Student: The target is the minor tail protein, with this sequence: MTFHGKNEDPKPPRPLRRFEYKVFGNGVWHEVSAHEIYFYEAGRVGFWNDGENGERVLVLGTKAFQVRQVINQ

The starting minibinder is: SNSGTVKVNWSKIKKGSTVNVRVPMRVRNKDGTVTRKTVTVKIRRYKDGPVRIRLPKDIPEAIIKFIADGVLLITVVVD

Predicted structure:
Amino acid sequence: MTFHGKNEDPKPPRPLRRFEYKVFGNGVWHEVSAHEIYFYEAGRVGFWNDGENGERVLVLGTKAFQVRQVINQ
Amino acid sequence: SNSGTVKVNWSKIKKGSTVNVRVPMRVRNKDGTVTRKTVTVKIRRYKDGPVRIRLPKDIPEAIIKFIADGVLLITVVVD
Repeated sequence: MTFHGKNEDPKPPRPLRRFEYKVFGNGVWHEVSAHEIYFYEAGRVGFWNDGENGERVLVLGTKAFQVRQVINQ
Repeated sequence: SNSGTVKVNWSKIKKGSTVNVRVPMRVRNKDGTVTRKTVTVKIRRYKDGPVRIRLPKDIPEAIIKFIADGVLLITVVVD
């Protein structure tokens, strides 16, 4: 029995976006890579990746005073 | 220069809806002249409350600060 569909090269996932965030205004920058960011109440953000079958997977939830996206290095 | 800032109170965005927010800015061209540009930021508020912020594909950087509960200061940077 031959399982061909699972042996095809999967499409590459979309590239991760690179973010930096501070928890405090005078704090250090932290780095995180994820497919998407969502903004919540109480100064919280969630970084999420695409999962299998259209699911989303939480990478990191954190309080953040400030977030920036760095698209180019 | 080459950036613009807007304040957004997302608590005024109806859950489940999307709004377009215009961010005006001045851009210094390579010949020294200044032009006015407007970048449209799309903000979707989901039915369970959080927001997602989309920028046009050509925008290299955005800086987002929480300045109060439900209020964001969004700075858009262009090249």

Tutor: All structures and changes in binding discussed here are computed predictions, and none is confirmed by measurement.

Student: Imagine a binder that differs from the starting baseline only by A62V. How does its affinity compare?

Tutor: Its predicted affinity is comparable. Ala62, on binder strand 5, only grazes the target, while Val62 forms a backbone hydrogen bond with target Gln69. Meanwhile, binder Arg52 loses its salt bridge to target Glu36, which may offset the gain. The baseline stays.

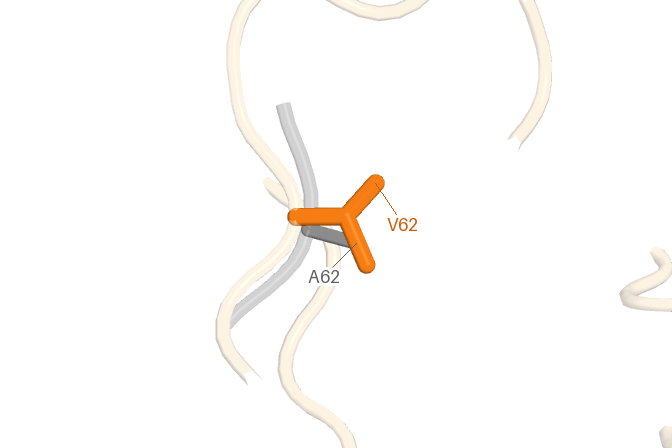
A62V, with the old side chain gray and the new one orange; target residues, blue in close-ups, are too distant to appear here. Throughout, dashed lines are the polar contacts of just the one model drawn; some don't hold up in repeat predictions, and the text doesn't count them.

Student: Does I53L reduce affinity for the target?

Tutor: No, predicted affinity stays about level. Either side chain rests against target Phe39 from binder strand 4, so this hydrophobic contact seems to tolerate different branching. Ile53 remains.

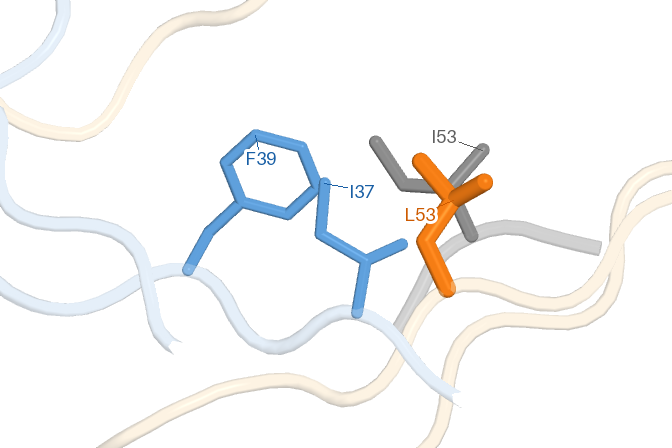
I53L beside target Ile37 and Phe39.

Student: Does L72I raise, lower or preserve binding?

Tutor: It is predicted to preserve it. Leu72, on binder strand 6, lies against target Phe39, whereas isoleucine has no lasting target contact. A similarly sized hydrophobic residue apparently suffices, but Leu72 stays.

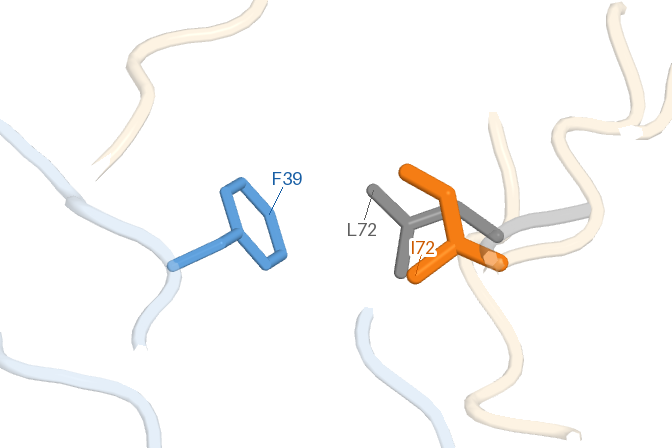
L72I with target Phe39.

Student: How does a mutant carrying only F66M compare?

Tutor: Its predicted affinity is lower. Phe66, on binder strand 5, touches target Phe39, Gly43, Val45 and Ala64. Methionine keeps the backbone hydrogen bond to target Phe65 but loses Val45, and binder Val51 and Arg52 lose contacts too. The flexible chain may seat this region less well, though no single lost contact is clearly responsible.

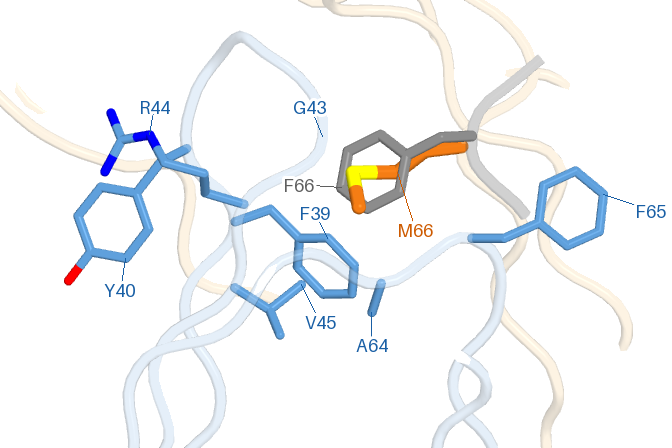
F66M among target Phe39, Gly43, Val45, Ala64 and Phe65.

Student: Does P60K reduce affinity?

Tutor: No, it raises predicted affinity greatly. Pro60, at the start of binder strand 5, only brushes the target. Lys60 forms backbone hydrogen bonds with target Ile71 and Asn72, and binder Leu55 and Ile59 settle against that isoleucine. Proline lacks a backbone NH and restricts the chain, so the gain probably reflects longer strand pairing more than lysine's charge. This mutant becomes the baseline.

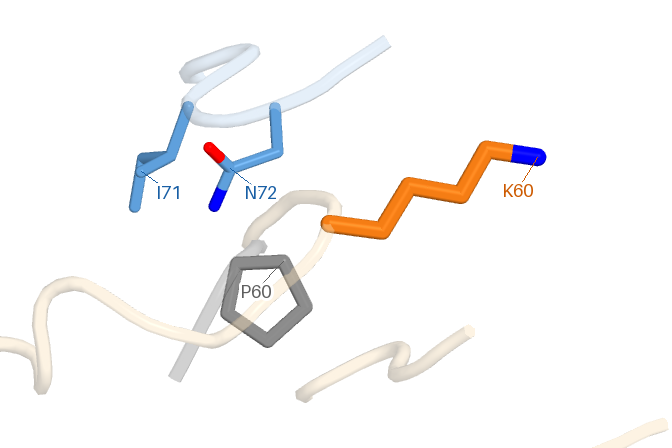
P60K with target Ile71 and Asn72.

Student: Does adding E61Y raise, lower or preserve binding?

Tutor: It lowers predicted binding. Binder Glu61 sits loosely beside target Arg68 through Ile71, and tyrosine gains no firm contact while losing the slight one with Arg68. Removing a negative charge near that arginine might matter, but the contacts explain little.

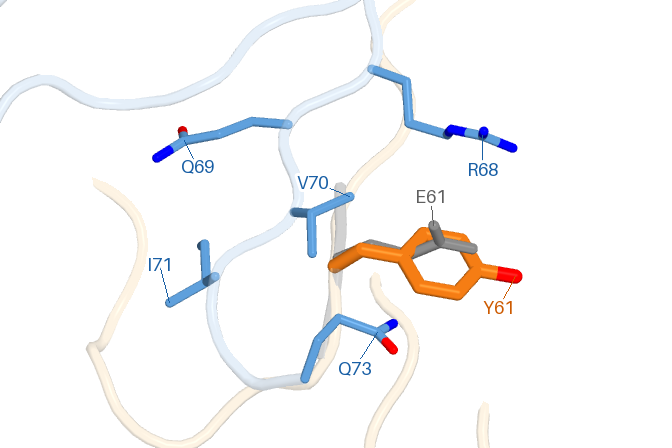
E61Y near target Arg68, Gln69, Val70 and Ile71.

Student: Suppose the mutation is E61P instead. How does affinity compare?

Tutor: It is predicted to fall below the baseline's. Proline hardly touches the target, and target Ile71 loses both its backbone bond to binder Lys60 and its packing with binder Leu55 and Ile59. Proline probably distorts the neighbouring strand pairing.

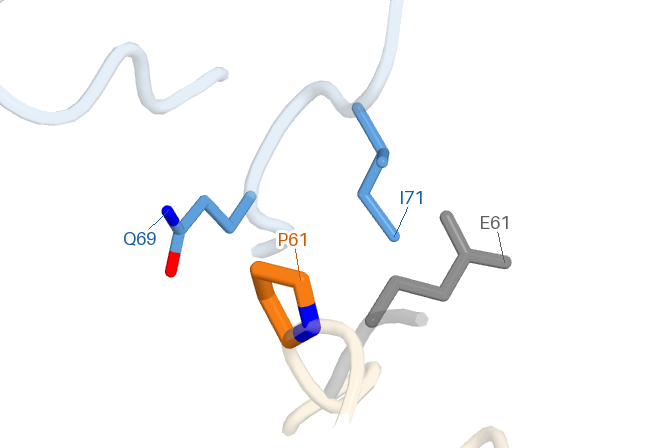
E61P, with the old binder laid onto the new pose, near target Gln69 and Ile71.

Student: Does I63W weaken binding?

Tutor: Yes, modelled binding weakens. Ile63, on binder strand 5, lies against target Gln66 and Arg68. Tryptophan keeps both and also reaches target Trp29, so the contacts don't account for the loss. Perhaps its bulky ring fits awkwardly between these polar side chains.

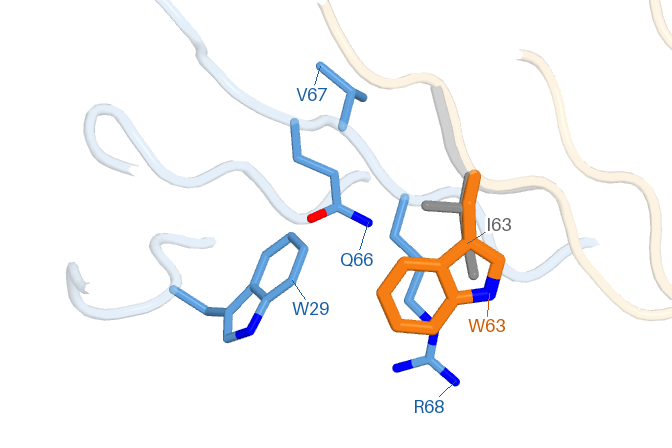
I63W with target Trp29, Gln66, Val67 and Arg68.

Student: Is binding raised, lowered or preserved by W10V?

Tutor: Preserved, according to the prediction. Trp10, in a binder loop, leans on target Tyr40 and Glu41, and the smaller valine has no consistent target contact. That packing appears dispensable, though the baseline keeps Trp10.

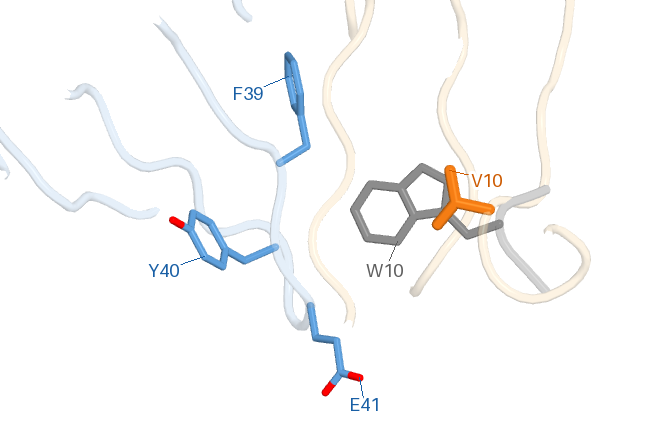
W10V with target Phe39, Tyr40 and Glu41.

Student: Picture the baseline with just E61D. How does it compare?

Tutor: Its computed affinity is lower. Aspartate keeps the charge but is shorter, and no longer brushes target Arg68. Charge alone therefore seems insufficient. Glutamate's reach may count, although both residues make only faint contacts.

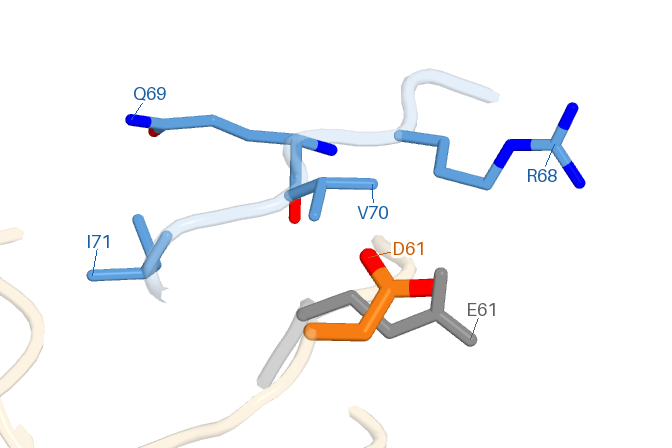
E61D near target Arg68, Gln69, Val70 and Ile71.

Student: Does A62V reduce affinity now that the binder has Lys60?

Tutor: No, it raises predicted affinity. Both residues make the backbone bond to target Gln69, and binder Leu55 actually loses contact with target Ile71, so no new contact explains it. Valine favors strand conformations and may steady the extended pairing. The same mutation is neutral in the starting design, so context matters. A62V joins the baseline.

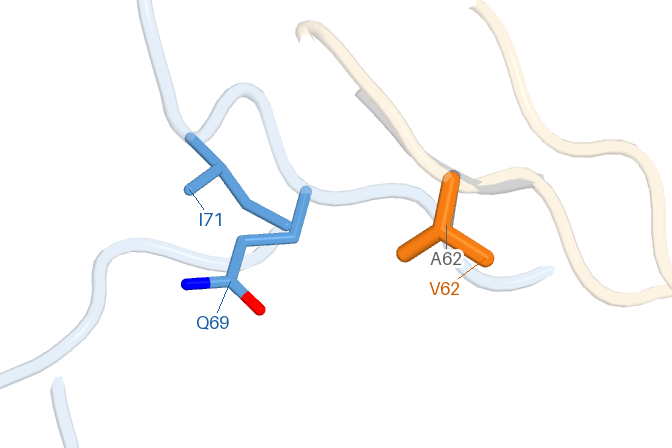
A62V with target Gln69 and Ile71.

Student: Does F66Y raise, lower or preserve binding?

Tutor: It lowers modelled binding. Tyrosine still touches target Phe39 and Gly43, loses Val45, and adds hydrogen bonds to the backbone of target Tyr40 and Arg44. These may not repay the cost of stripping water from a hydroxyl and fitting it into a largely nonpolar site.

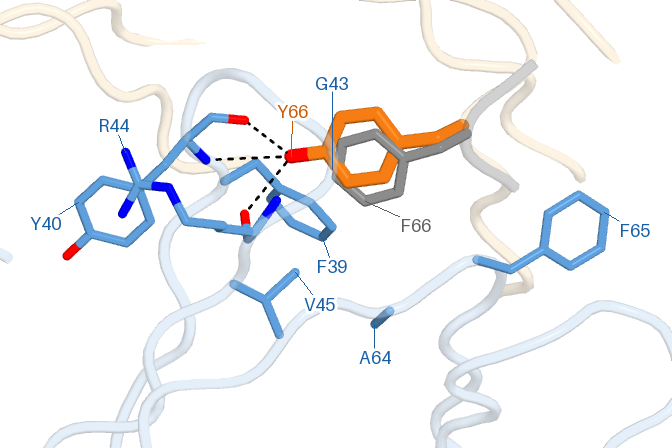
F66Y among target Phe39, Tyr40, Gly43, Arg44 and Val45.

Student: Imagine E61P on this baseline. Where does its affinity stand?

Tutor: Far lower, by prediction. Binder Glu61 now rests against target Val70, and proline gives that up. Target Ile71 again loses its backbone bond to binder Lys60 and its contact with binder Ile59. Some new packing elsewhere apparently cannot replace regular strand pairing.

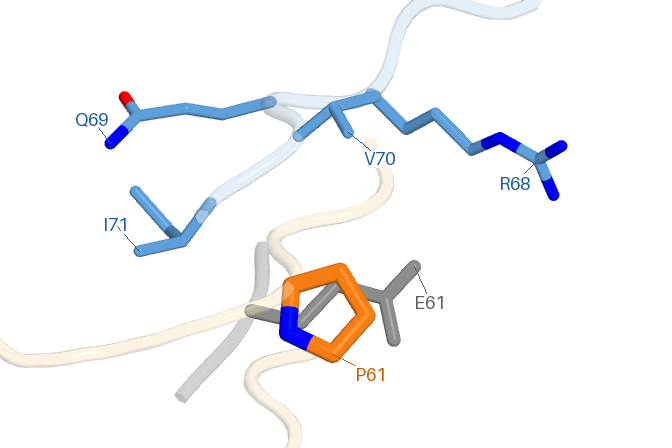
E61P near target Arg68, Gln69, Val70 and Ile71.

Student: Does F66P reduce affinity?

Tutor: No, predicted affinity rises. Proline keeps the contact with target Gly43 but gives up target Phe39, Val45 and the backbone bond to Phe65, so the contacts don't explain the gain. Its rigid ring may help shape this end of strand 5 ahead of the following binder loop. F66P is carried forward.

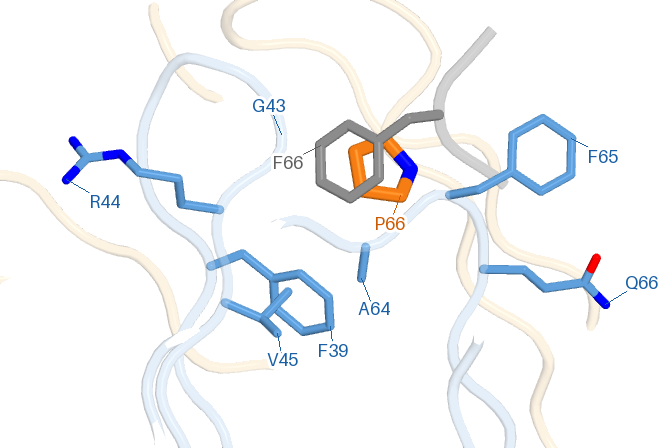
F66P among target Phe39, Gly43, Val45 and Phe65.

Student: Does L72A strengthen, weaken or preserve binding?

Tutor: It is expected to weaken it. Alanine loses leucine's contact with target Phe39, and binder Trp10 shifts onto that ring from target Tyr40 and Glu41. Since isoleucine also loses the contact without a penalty, the likelier problem is missing hydrophobic bulk, which may support the binder's own packing.

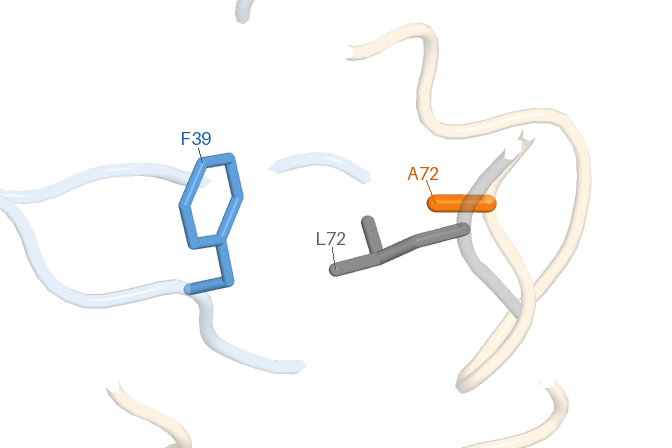
L72A beside target Phe39.

Student: And how does a mutant with L72D compare with the baseline?

Tutor: Its predicted affinity is far lower. Aspartate only skims target Phe39, where leucine sits snugly. A charged group in these nonpolar surroundings probably adds a penalty to the loss of bulk, so Leu72 stays.

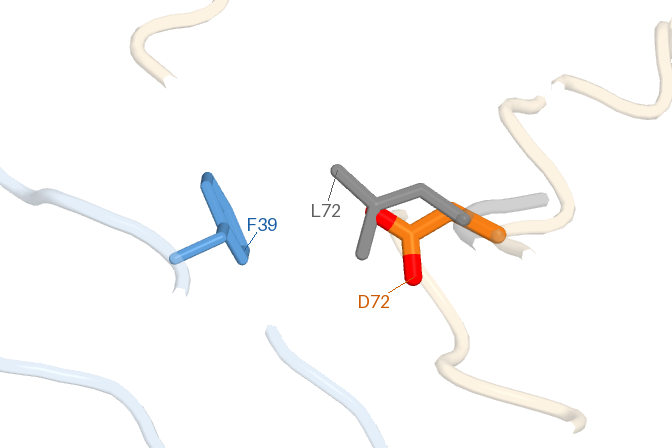
L72D beside target Phe39.

Student: Does K42E reduce affinity?

Tutor: No, computed affinity is roughly unchanged. Neither residue at this position on binder strand 3 makes lasting contact with the target. Binder Arg54 gains a salt bridge to target Glu36 but also approaches the positive target Arg17, and those effects may cancel. The mutation is not kept.

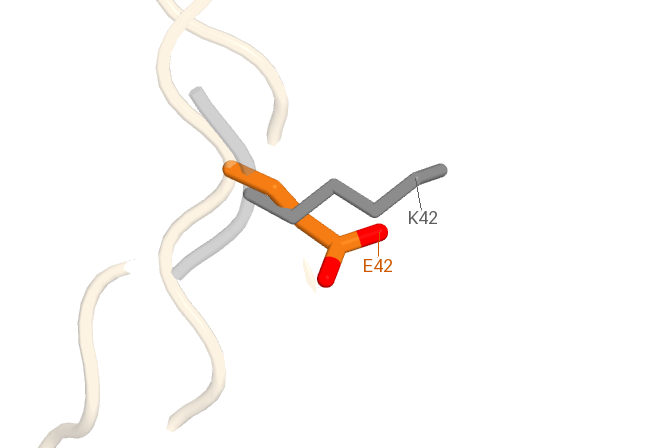
K42E, with no target residue near enough to be drawn.

Student: Does I63N raise, lower or preserve binding?

Tutor: It preserves predicted binding. Asparagine replaces isoleucine's packing against target Gln66 with a hydrogen bond, and binder Ile59 gains a backbone bond to target Asn72. It looks like an even trade, suggesting that size matters more here than polarity. Ile63 remains.

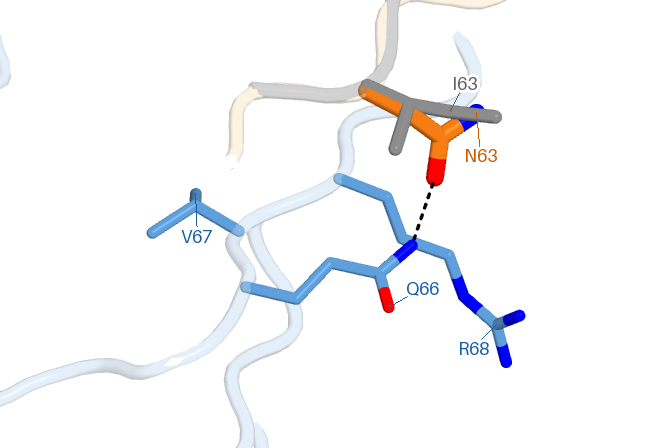
I63N with target Gln66, Val67 and Arg68.

Student: Suppose the only difference is D58K. How does affinity compare?

Tutor: It is predicted to be comparable. In this binder loop, aspartate and lysine both just graze target Asn72, so the charge seems to matter little. The baseline is unchanged.

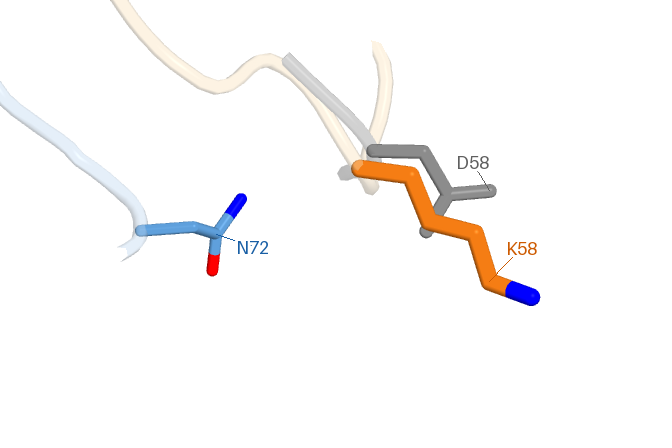
D58K near target Asn72.

Student: Which design is best overall?

Tutor: The one carrying P60K, A62V and F66P, which is predicted to bind far better than the start, with a confidently modelled interface. Its sequence is: SNSGTVKVNWSKIKKGSTVNVRVPMRVRNKDGTVTRKTVTVKIRRYKDGPVRIRLPKDIKEVIIKPIADGVLLITVVVD

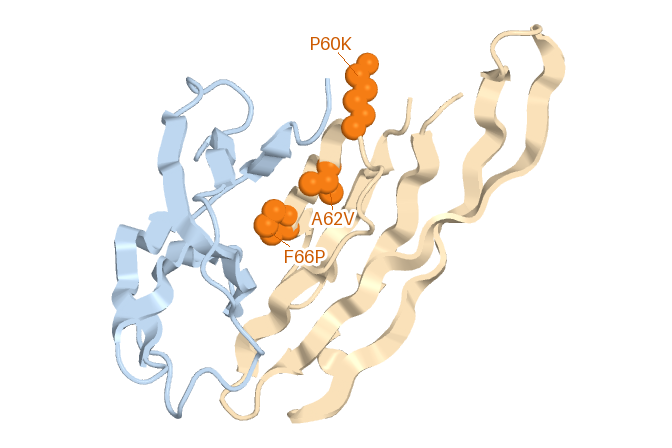
The whole final complex, with the target pale blue, the binder pale orange and the side chains that differ from the start as orange spheres.

Student: What does this target want from a binder?

Tutor: Above all, the predictions favor an extended strand pairing, with binder Lys60, Val62 and Ile64 bonding to the target backbone between Val67 and Asn72. That suggests a residue with a free backbone NH at binder position 60 and a strand-forming valine at 62. At 61, against target Val70, glutamate is favored over tyrosine, aspartate and proline. Position 63 accepts a medium-sized side chain, polar or not, while 66, beside target Gly43, does best with proline among the residues tried.

The other anchor is target Phe39, which pairs with the backbone of binder Val51 and is covered by binder Ile53, Ile64 and Leu72. The predictions favor sizeable aliphatic side chains here, with leucine or isoleucine serving at 53 and 72. On the binder, they argue against proline at 60 or 61, tryptophan at 63, methionine or tyrosine at 66, and a small or, especially, acidic residue at 72.